# Designing a minibinder against a Desulfuromonadales carrier domain-containing protein

Target sequence: MDLIDEMKEILLKVGVEESVVKELSQYLPLAGHVLDSMAYTEFMVALEERYGIKLLDPEAAFIKSLSDIKKEILEKRS

Starting binder: SSDEEIRKQLKELKAVAEELIKEDEENRKFHQRMKRVIEKLLAKPIDKERVLALVLINAEDIQKMKKEVKDKLFKEMNEILKALAQ

This is the structural model for those sequences.
């Protein structure tokens, strides 16, 4: 399963509506249009638990896309 | 007539109330998420970067959410009072 697809499954698990997740561009900044800020925060925490890396830090206030997070996960797991 | 204006403003207030019901559900979800996030942060030794991130990411939405909801309801109630004063 592709990492973007895995992250979309985690979005569903934190309660983001399926219709929103299905139409989500992996390049769109996640908070503001797609998620409220707390949903984005909870999503980042869920990703940390899933992949064993740190994502929730002050740099995350520059709202990231799924593509940005994918790059960060791949870098931090290597 | 004042009756027609009062009826119109009551319909607008009803629409605001319907919107507030939806926003109350959204706010409840937001606060439930906030509680869950904080519980996870508290389950580990304090990481100041995580705490700062939580604040930076969320401060504007928390501030805006409370103020915007109250302002809309108060605006519609004032319009009703103006209509009654005629």
């Amino acid at each position: 399963m592709d990492l973007i697809d895995e992250m979309k499954e985690i979005l569903l698990k934190v309660g983001v509506e399926e219709s929103v997740v299905k139409e989500l561009s992996q390049y769109l900044p996640l908070a503001g249009h797609v998620l409220d800020s707390m949903a984005y925060t909870e999503f980042m925490v869920a990703l940390e638990e899933r992949y064993g890396i740190k994502l929730l830090d002050p740099e995350a206030a520059f709202i990231k896309s799924l593509s940005d997070i994918k790059k960060e996960i791949l870098e931090k797991r290597s | 007539s004042s009756d027609e204006e009062i009826r119109k403003q009551l319909k607008e207030l009803k629409a605001v109330a319907e919107e507030l019901i939806k926003e109350d559900e959204e706010n409840r979800k937001f606060h439930q998420r906030m509680k869950r996030v904080i519980e996870k942060l508290l389950a580990k030794p304090i990481d100041k970067e995580r705490v700062l991130a939580l604040v930076l990411i969320n401060a504007e939405d928390i501030q805006k959410m409370k103020k915007e909801v109250k302002d809309k309801l108060f605006k519609e109630m004032n319009e009703i009072l103006k209509a009654l004063a005629q």

Every structure and binding outcome here comes from prediction, and none has been measured.

## The binder's N-terminal region

Round 1. What does Ser1Asp/Gln9Arg do to the starting binder? Neither Ser1, at the chain's tip, nor Gln9, in helix 1, makes lasting contact with the target.

Result: The pair is predicted to be neutral, so the starting design remains the incumbent, the best design so far. The new residues also make no steady contact, which probably explains why their charges matter little.

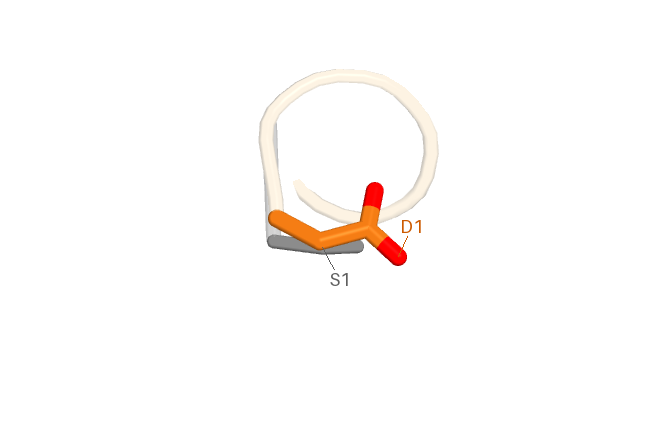
Ser1Asp, with the old binder laid onto the new pose and no target residue near enough to draw; close-ups show old side chains in gray, new ones in orange and target residues in blue. Dashes in these pictures mark polar contacts in a single prediction; a bond that most other predictions lack is treated as absent in the text.

## Side chains facing target Pro58, Met38 and their neighbors

Round 2. How does Leu52Ala fare? Leu52, in binder helix 3, rests against target Pro58.

Result: This edit is predicted to be deleterious and is dropped. Ala52 loses the proline, although binder Ala53 and Ile57 now touch it. A methyl group is probably a poor substitute for leucine's larger nonpolar surface.

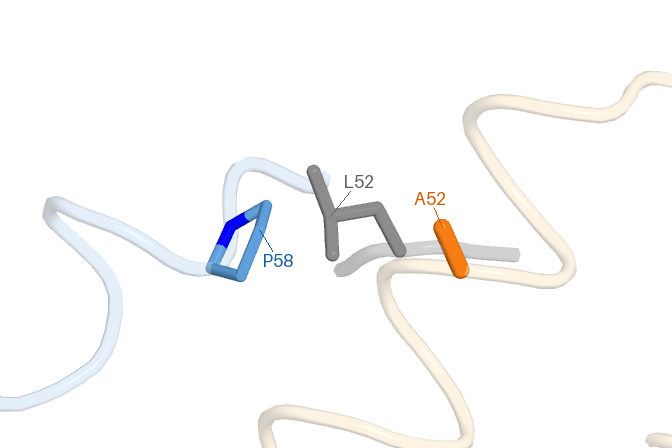
Leu52Ala beside target Pro58.

Round 3. What follows from Met34Glu/Val37Leu in binder helix 2? Met34 touches target Met38, while Val37 lies against target Thr41 and Glu42.

Result: The prediction is deleterious, and the incumbent stays. Glu34 still touches target Met38, and Leu37 trades target Glu42 for Val45. A charge beside methionine may be costly, or leucine may crowd the helices; the edits cannot be separated.

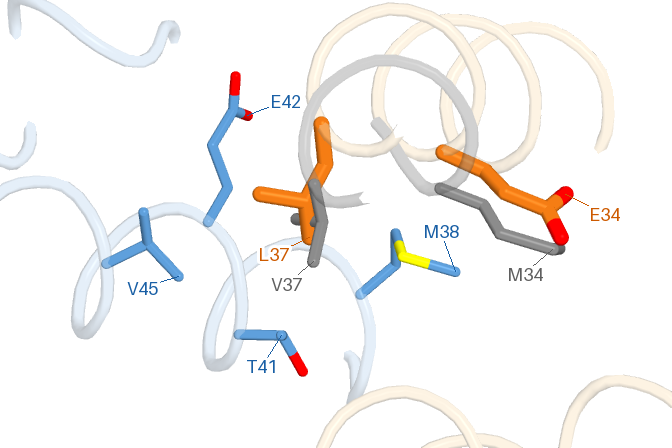
Val37Leu and Met34Glu with target Met38, Thr41, Glu42 and Val45.

## Along binder helix 3

Round 4. What is the effect of Ile57Leu/Asp61Glu? Binder Ile57 nestles among target Ser37, Tyr40, Ala60 and Ala61. Binder Asp61 hydrogen-bonds to the side chain and backbone of target Ser37.

Result: Together they are predicted to be deleterious and are not kept. Leu57 only grazes target Ser37, Thr41 and Leu56, and Glu61 merely brushes Ser37. Both edits preserve chemical character, suggesting that branching or length matters here.

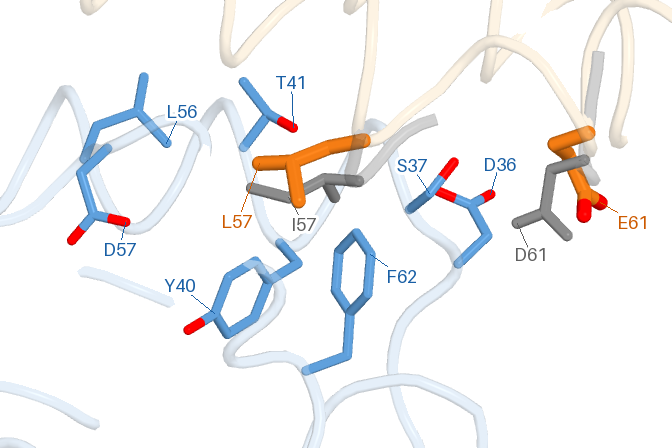
Ile57Leu and Asp61Glu near target Ser37, Tyr40, Thr41 and Leu56.

Round 5. How does the binder respond to Ala53Leu/Asp61Asn? Ala53 sits against target Leu56 and Asp57, and Asp61 hydrogen-bonds to target Ser37.

Result: A strongly deleterious effect is predicted, and the pair is discarded. The binder cannot be placed reliably, so its new contacts are unknown. Added bulk at 53, lost charge at 61, or both could be responsible.

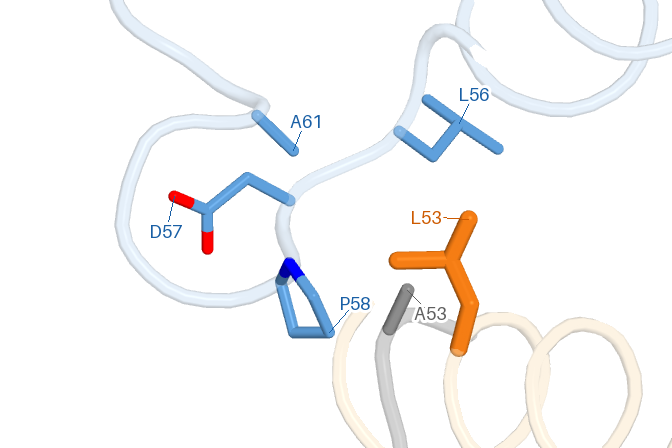
Ala53Leu with target Leu56, Asp57, Pro58 and Ala61.

Round 6. What about Met34Ala/Ile57Leu? Binder Met34 meets target Met38, and Ile57 occupies the patch around target Tyr40 and Ala61.

Result: This combination is predicted to be deleterious, leaving the incumbent in place. Ala34 still reaches target Met38, but Leu57 exchanges isoleucine's partners for target Phe62. Leucine may fit the patch poorly, though the smaller side chain at 34 could contribute.

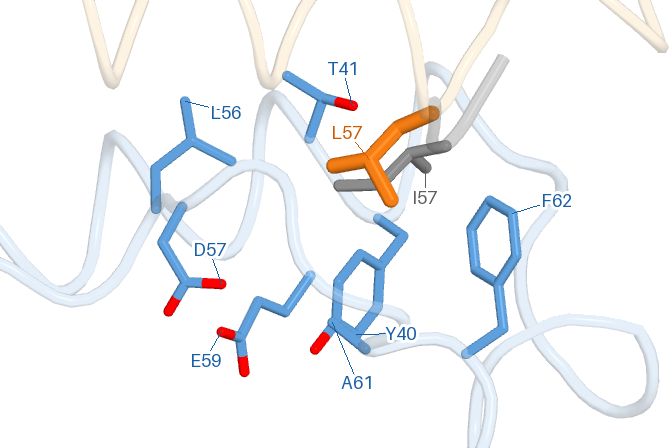
Ile57Leu among target residues including Tyr40, Ala61 and Phe62.

Round 7. What happens with Ala53Tyr/Ile57Leu? Binder Ala53 contacts target Leu56 and Asp57; Ile57, one turn along, contacts target Ser37, Tyr40, Ala60 and Ala61.

Result: The edits are predicted to be deleterious and are set aside. Tyr53 adds target Pro58, but Leu57 retains only target Tyr40, and binder Glu49 approaches the like-charged target Asp57. Leucine again fails to reproduce isoleucine's contacts, though it is never tested alone.

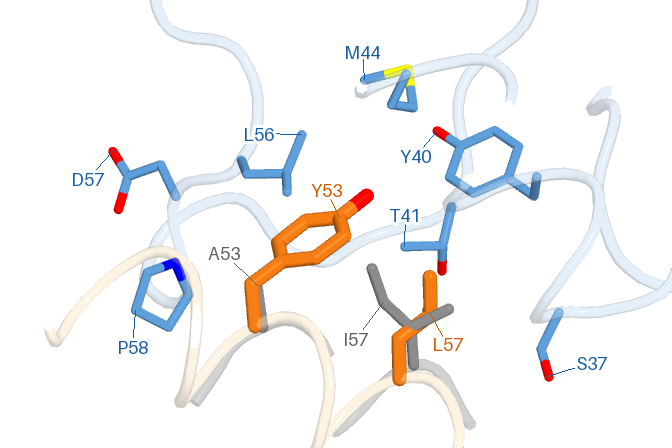
Ala53Tyr and Ile57Leu near target Tyr40, Leu56, Asp57 and Pro58.

Round 8. Where does Leu54Val/Asp61Leu lead? Binder Leu54 leans on target Met38, and Asp61 hydrogen-bonds to the adjacent Ser37.

Result: The predicted effect is deleterious, and neither edit is retained. No dependable bound arrangement emerges. Leucine's side chain cannot form aspartate's hydrogen bonds, and valine may be too short to reach the methionine.

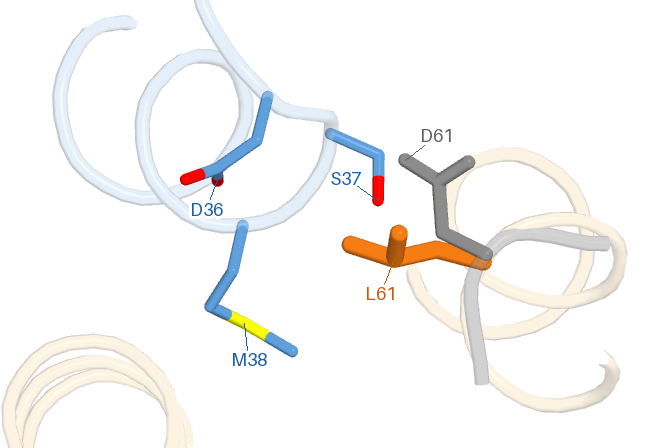
Asp61Leu beside target Asp36, Ser37 and Met38.

Round 9. What does Leu54Gln do alone? Binder Leu54 makes a nonpolar contact with target Met38.

Result: It is predicted to be strongly deleterious and is rejected. The binder's placement becomes uncertain. A polar amide probably suits this hydrophobic spot badly; with the previous round, this suggests a need for both nonpolar character and perhaps leucine's reach.

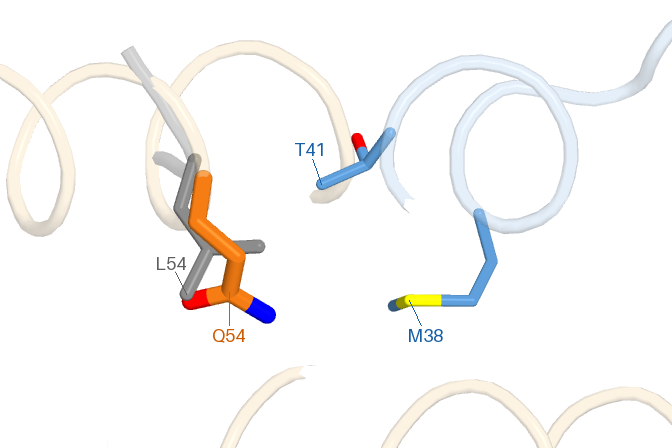
Leu54Gln with target Met38 and Thr41.

Round 10. How does Leu52Ala/Asn58Asp compare with the incumbent? Binder Leu52 touches target Pro58. Binder Asn58 lies against target Ser37 and Met38, hydrogen-bonding to Ser37, Thr41 and the Met38 backbone.

Result: The pair is predicted to be strongly beneficial and becomes the incumbent. Ala52 touches target Pro58 this time, and Asp58 keeps asparagine's contacts. Since Leu52Ala alone was unfavorable, the gain points to Asp58. Target Ser37 and Met38 begin a helix, where free backbone NH groups and the helix dipole tend to favor a negative charge. The same hydrogen bonds may therefore be stronger.

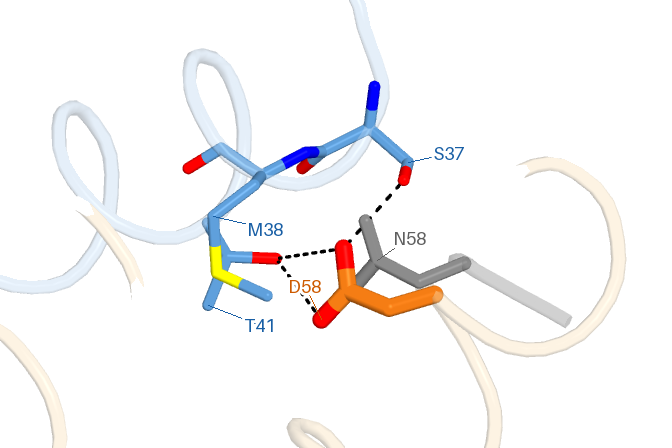
Asn58Asp with target Ser37, Met38 and Thr41.

Round 11. What comes of Leu56Phe/Ile57Met? In the new incumbent, binder Leu56 rests on target Pro58, while Ile57 only skims target Ser37, Tyr40, Thr41, Leu56 and Asp57.

Result: Prediction rates the pair strongly deleterious, so it goes no further. Met57 settles against target Tyr40, Leu56 and Ala61, but Phe56 hardly meets Pro58, and binder Asp58 loses its hydrogen bond to target Thr41. The reshaped side chains may displace helix 3.

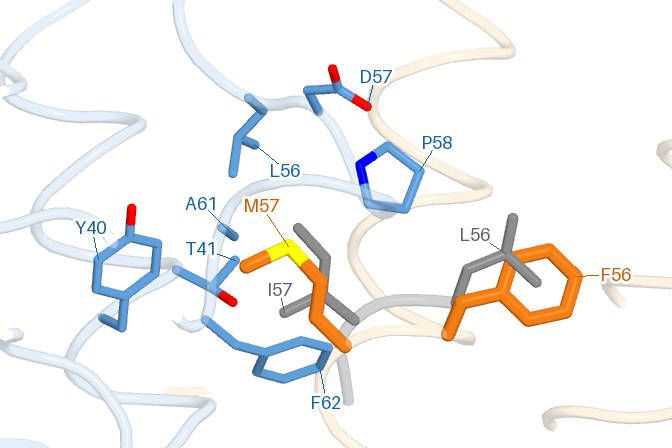
Ile57Met and Leu56Phe near target Tyr40, Leu56, Pro58 and Ala61.

Round 12. How about Glu49Asp/Ala52Leu? Binder Glu49 forms a salt bridge with target Lys54, and Ala52 touches target Pro58.

Result: These edits are predicted to be beneficial, and both join Asp58 in the incumbent. Asp49 keeps the salt bridge and also contacts target Asp57 and Pro58. The restored Leu52 lies on the proline, and binder Arg50 gains packing against target Glu48 and Leu56. A snugger fit along this target loop is plausible, though neither edit can be credited alone.

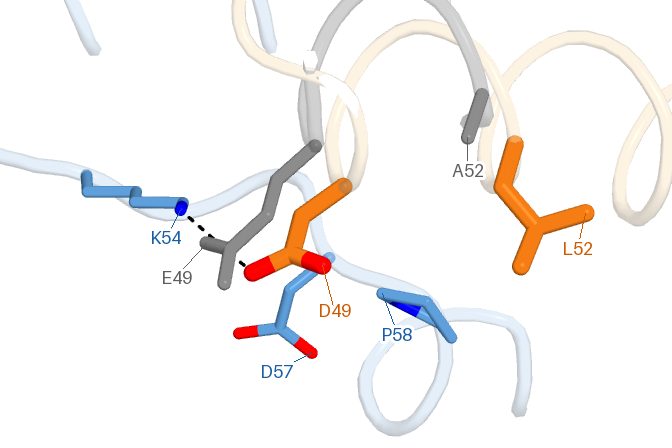
Glu49Asp and Ala52Leu with target Lys54, Asp57 and Pro58.

## Across the face of binder helices 2 and 3

Round 13. What is the effect of Phe30His? Phe30, in binder helix 2, sets its ring against target Met38.

Result: The edit is predicted to be strongly deleterious and is left out. The complex has no trustworthy pose. Histidine is aromatic too, but smaller and more polar, so it probably covers the methionine less well.

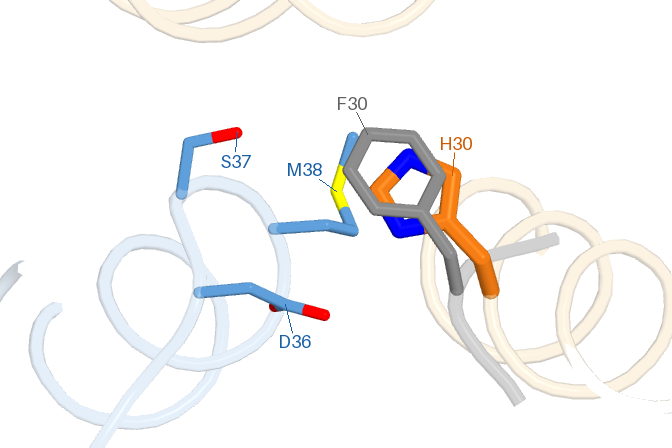
Phe30His beside target Asp36, Ser37 and Met38.

Round 14. How does Arg50Glu/Ala53Val fare? Binder Arg50 forms a salt bridge with target Glu48 and rests on target Leu56. Ala53 touches target Leu56 and Asp57.

Result: The outcome is predicted to be strongly deleterious, and the incumbent stands. Glu50 keeps target Leu56 but now faces the like charge of Glu48. Val53 adds target Pro58, while binder Asp58 loses its hydrogen bond to target Thr41. Repulsion, extra bulk, or both may unseat the helix.

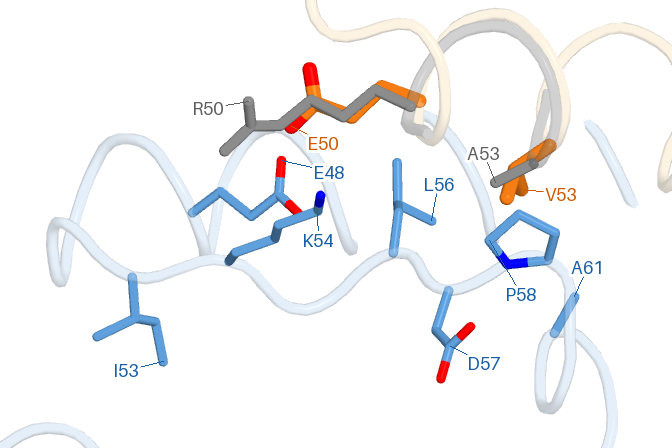
Ala53Val and Arg50Glu near target Glu48, Leu56, Asp57 and Pro58.

Round 15. What does Leu52Ile change? Binder Leu52 lies against target Pro58.

Result: This edit is predicted to be beneficial and is carried forward with Asp49 and Asp58. Ile52 touches the same proline, and binder Arg50 loses its packing against target Glu48. The contacts do not explain the gain, although isoleucine's branching may suit the ring better.

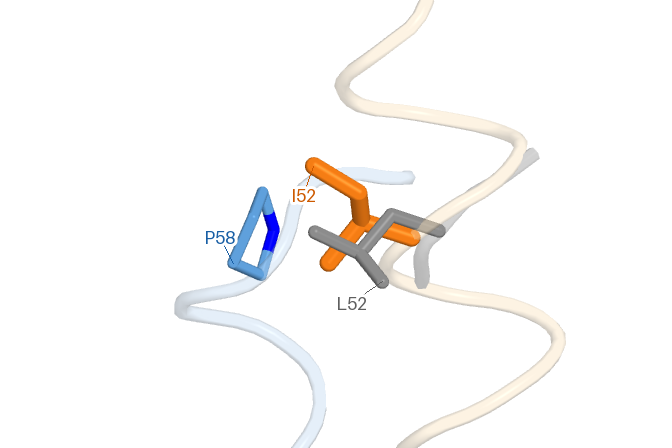
Leu52Ile next to target Pro58.

Round 16. What follows from Asp49Ser? Binder Asp49 pairs with the charge of target Lys54 and contacts target Asp57 and Pro58.

Result: Serine is predicted to be strongly deleterious, so aspartate stays. Ser49 makes only a hydrogen bond to target Lys54. Binder Leu56 also loses target Pro58, and Ile57 loses target Tyr40. The salt bridge, available to both aspartate and glutamate, probably helps hold helix 3 in position.

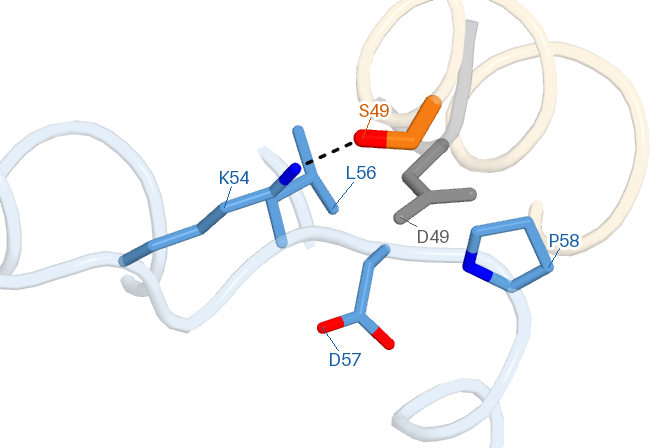
Asp49Ser with target Lys54, Leu56, Asp57 and Pro58.

Round 17. What happens with Lys40Phe/Leu41Tyr in binder helix 2? Lys40 lies along target Val45 and Glu49, forming a salt bridge with the latter. Leu41 just grazes target Leu56.

Result: The aromatic pair is predicted to be strongly deleterious and is not adopted. Phe40 keeps the packing without the salt bridge, and Tyr41 contacts target Val45. Binder Lys44 takes up target Glu49, but Arg50 loses target Leu56 and Ile57 loses target Ala60. The rings may be too bulky, or the replacement salt bridge inadequate.

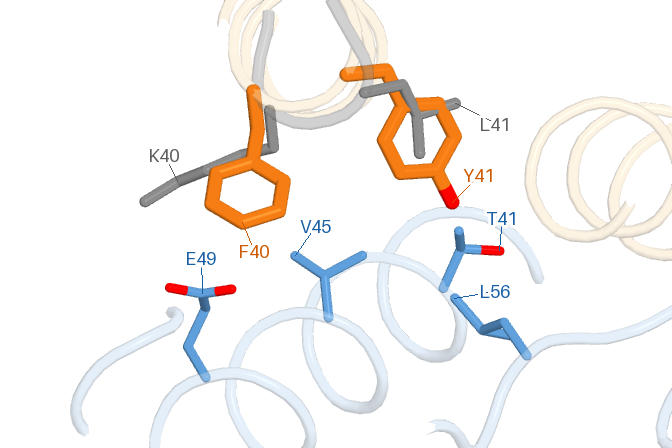
Lys40Phe and Leu41Tyr with target Thr41, Val45, Glu49 and Leu56.

Round 18. How does the binder take Arg33Met/Asp47Ile? Arg33 hydrogen-bonds to the backbone of target Val14, lies across target Met38, Ala39 and Glu42, and forms a salt bridge with Glu42. Asp47, in a binder loop, pairs with target Lys54.

Result: Strongly deleterious is the prediction, and the incumbent is unchanged. The variant has no reliable position on the target. Both edits remove a charge that had a partner, which probably accounts for the loss, though their shares are unknown.

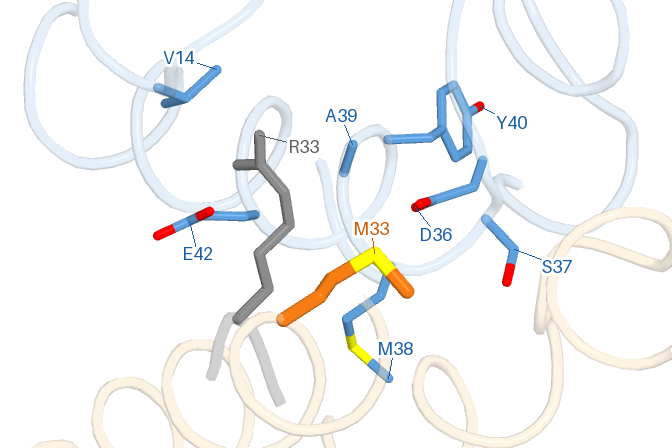
Arg33Met, with the variant laid onto the earlier design's pose, near target Val14, Met38, Ala39 and Glu42.

Round 19. What does Phe30Lys/Ile57Glu do? Binder Phe30 covers target Met38, and Ile57 sits among target Ser37, Tyr40, Ala60 and Ala61.

Result: The pair is predicted to be strongly deleterious and is discarded. No bound geometry can be assigned with confidence. Each edit puts a charge against largely nonpolar surface, where shedding water is likely to be costly.

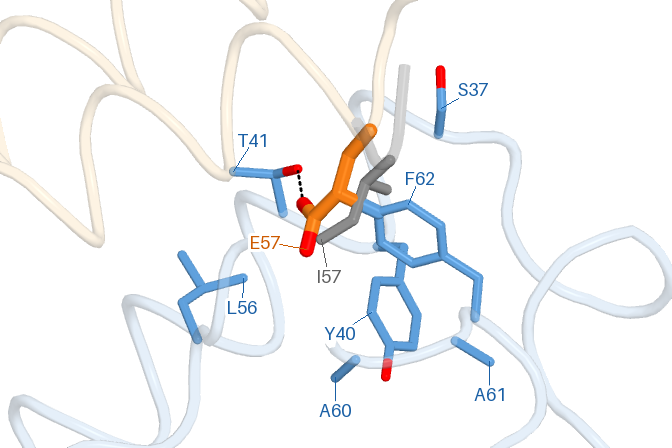
Ile57Glu among target residues including Ser37, Tyr40, Ala60 and Ala61.

## What this target wants from a binder

The best design overall is the incumbent from round 15, which differs from the start by Glu49Asp/Leu52Ile/Asn58Asp. It is predicted to bind far better than the starting design, and its interface is modelled with confidence.

Final binder: SSDEEIRKQLKELKAVAEELIKEDEENRKFHQRMKRVIEKLLAKPIDKDRVIALVLIDAEDIQKMKKEVKDKLFKEMNEILKALAQ

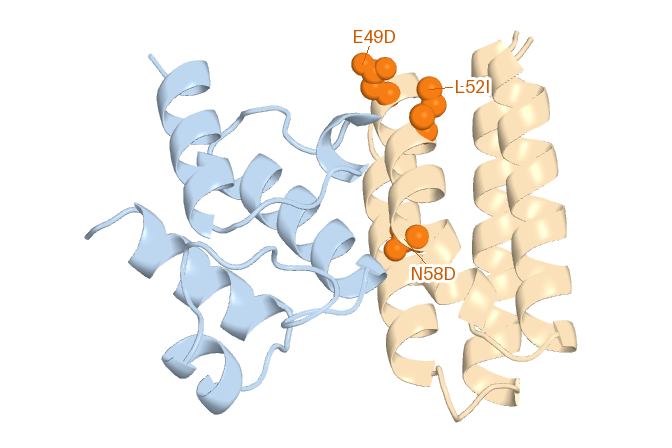
The whole final complex, with the target in pale blue, the binder in pale orange and the side chains that differ from the start as orange spheres.

The predictions favor a short acidic side chain at binder position 58, hydrogen-bonded to target Ser37, Thr41 and the Met38 backbone. Binder Asp61 also engages Ser37, despite lying near the like-charged target Asp36. Every variant replacing Asp61 fares worse, although each carries another edit.

Around target Met38, they favor substantial nonpolar side chains, above all binder Phe30 and Leu54, with Met34 alongside. Against target Pro58, binder position 52 does best with isoleucine, followed by leucine and then alanine. Binder Ala53, Leu56 and Ile57 complete the helix 3 face, and Val37 packs from helix 2. These are tested only in paired edits, none of which improves on them.

Around this core, the favored design matches charges. Binder Arg33 and Arg36 meet target Glu42, binder Lys40 meets target Glu49, and binder Arg50 meets target Glu48. Binder Asp47 and Asp49 meet target Lys54, with the clearest evidence for an acid at 49.

The predictions argue for avoiding polar groups at binder positions 30 and 54 and for keeping the salt bridges intact. More tentatively, they discourage added bulk at 40, 41, 53 and 56, and even conservative swaps at 57 and 61.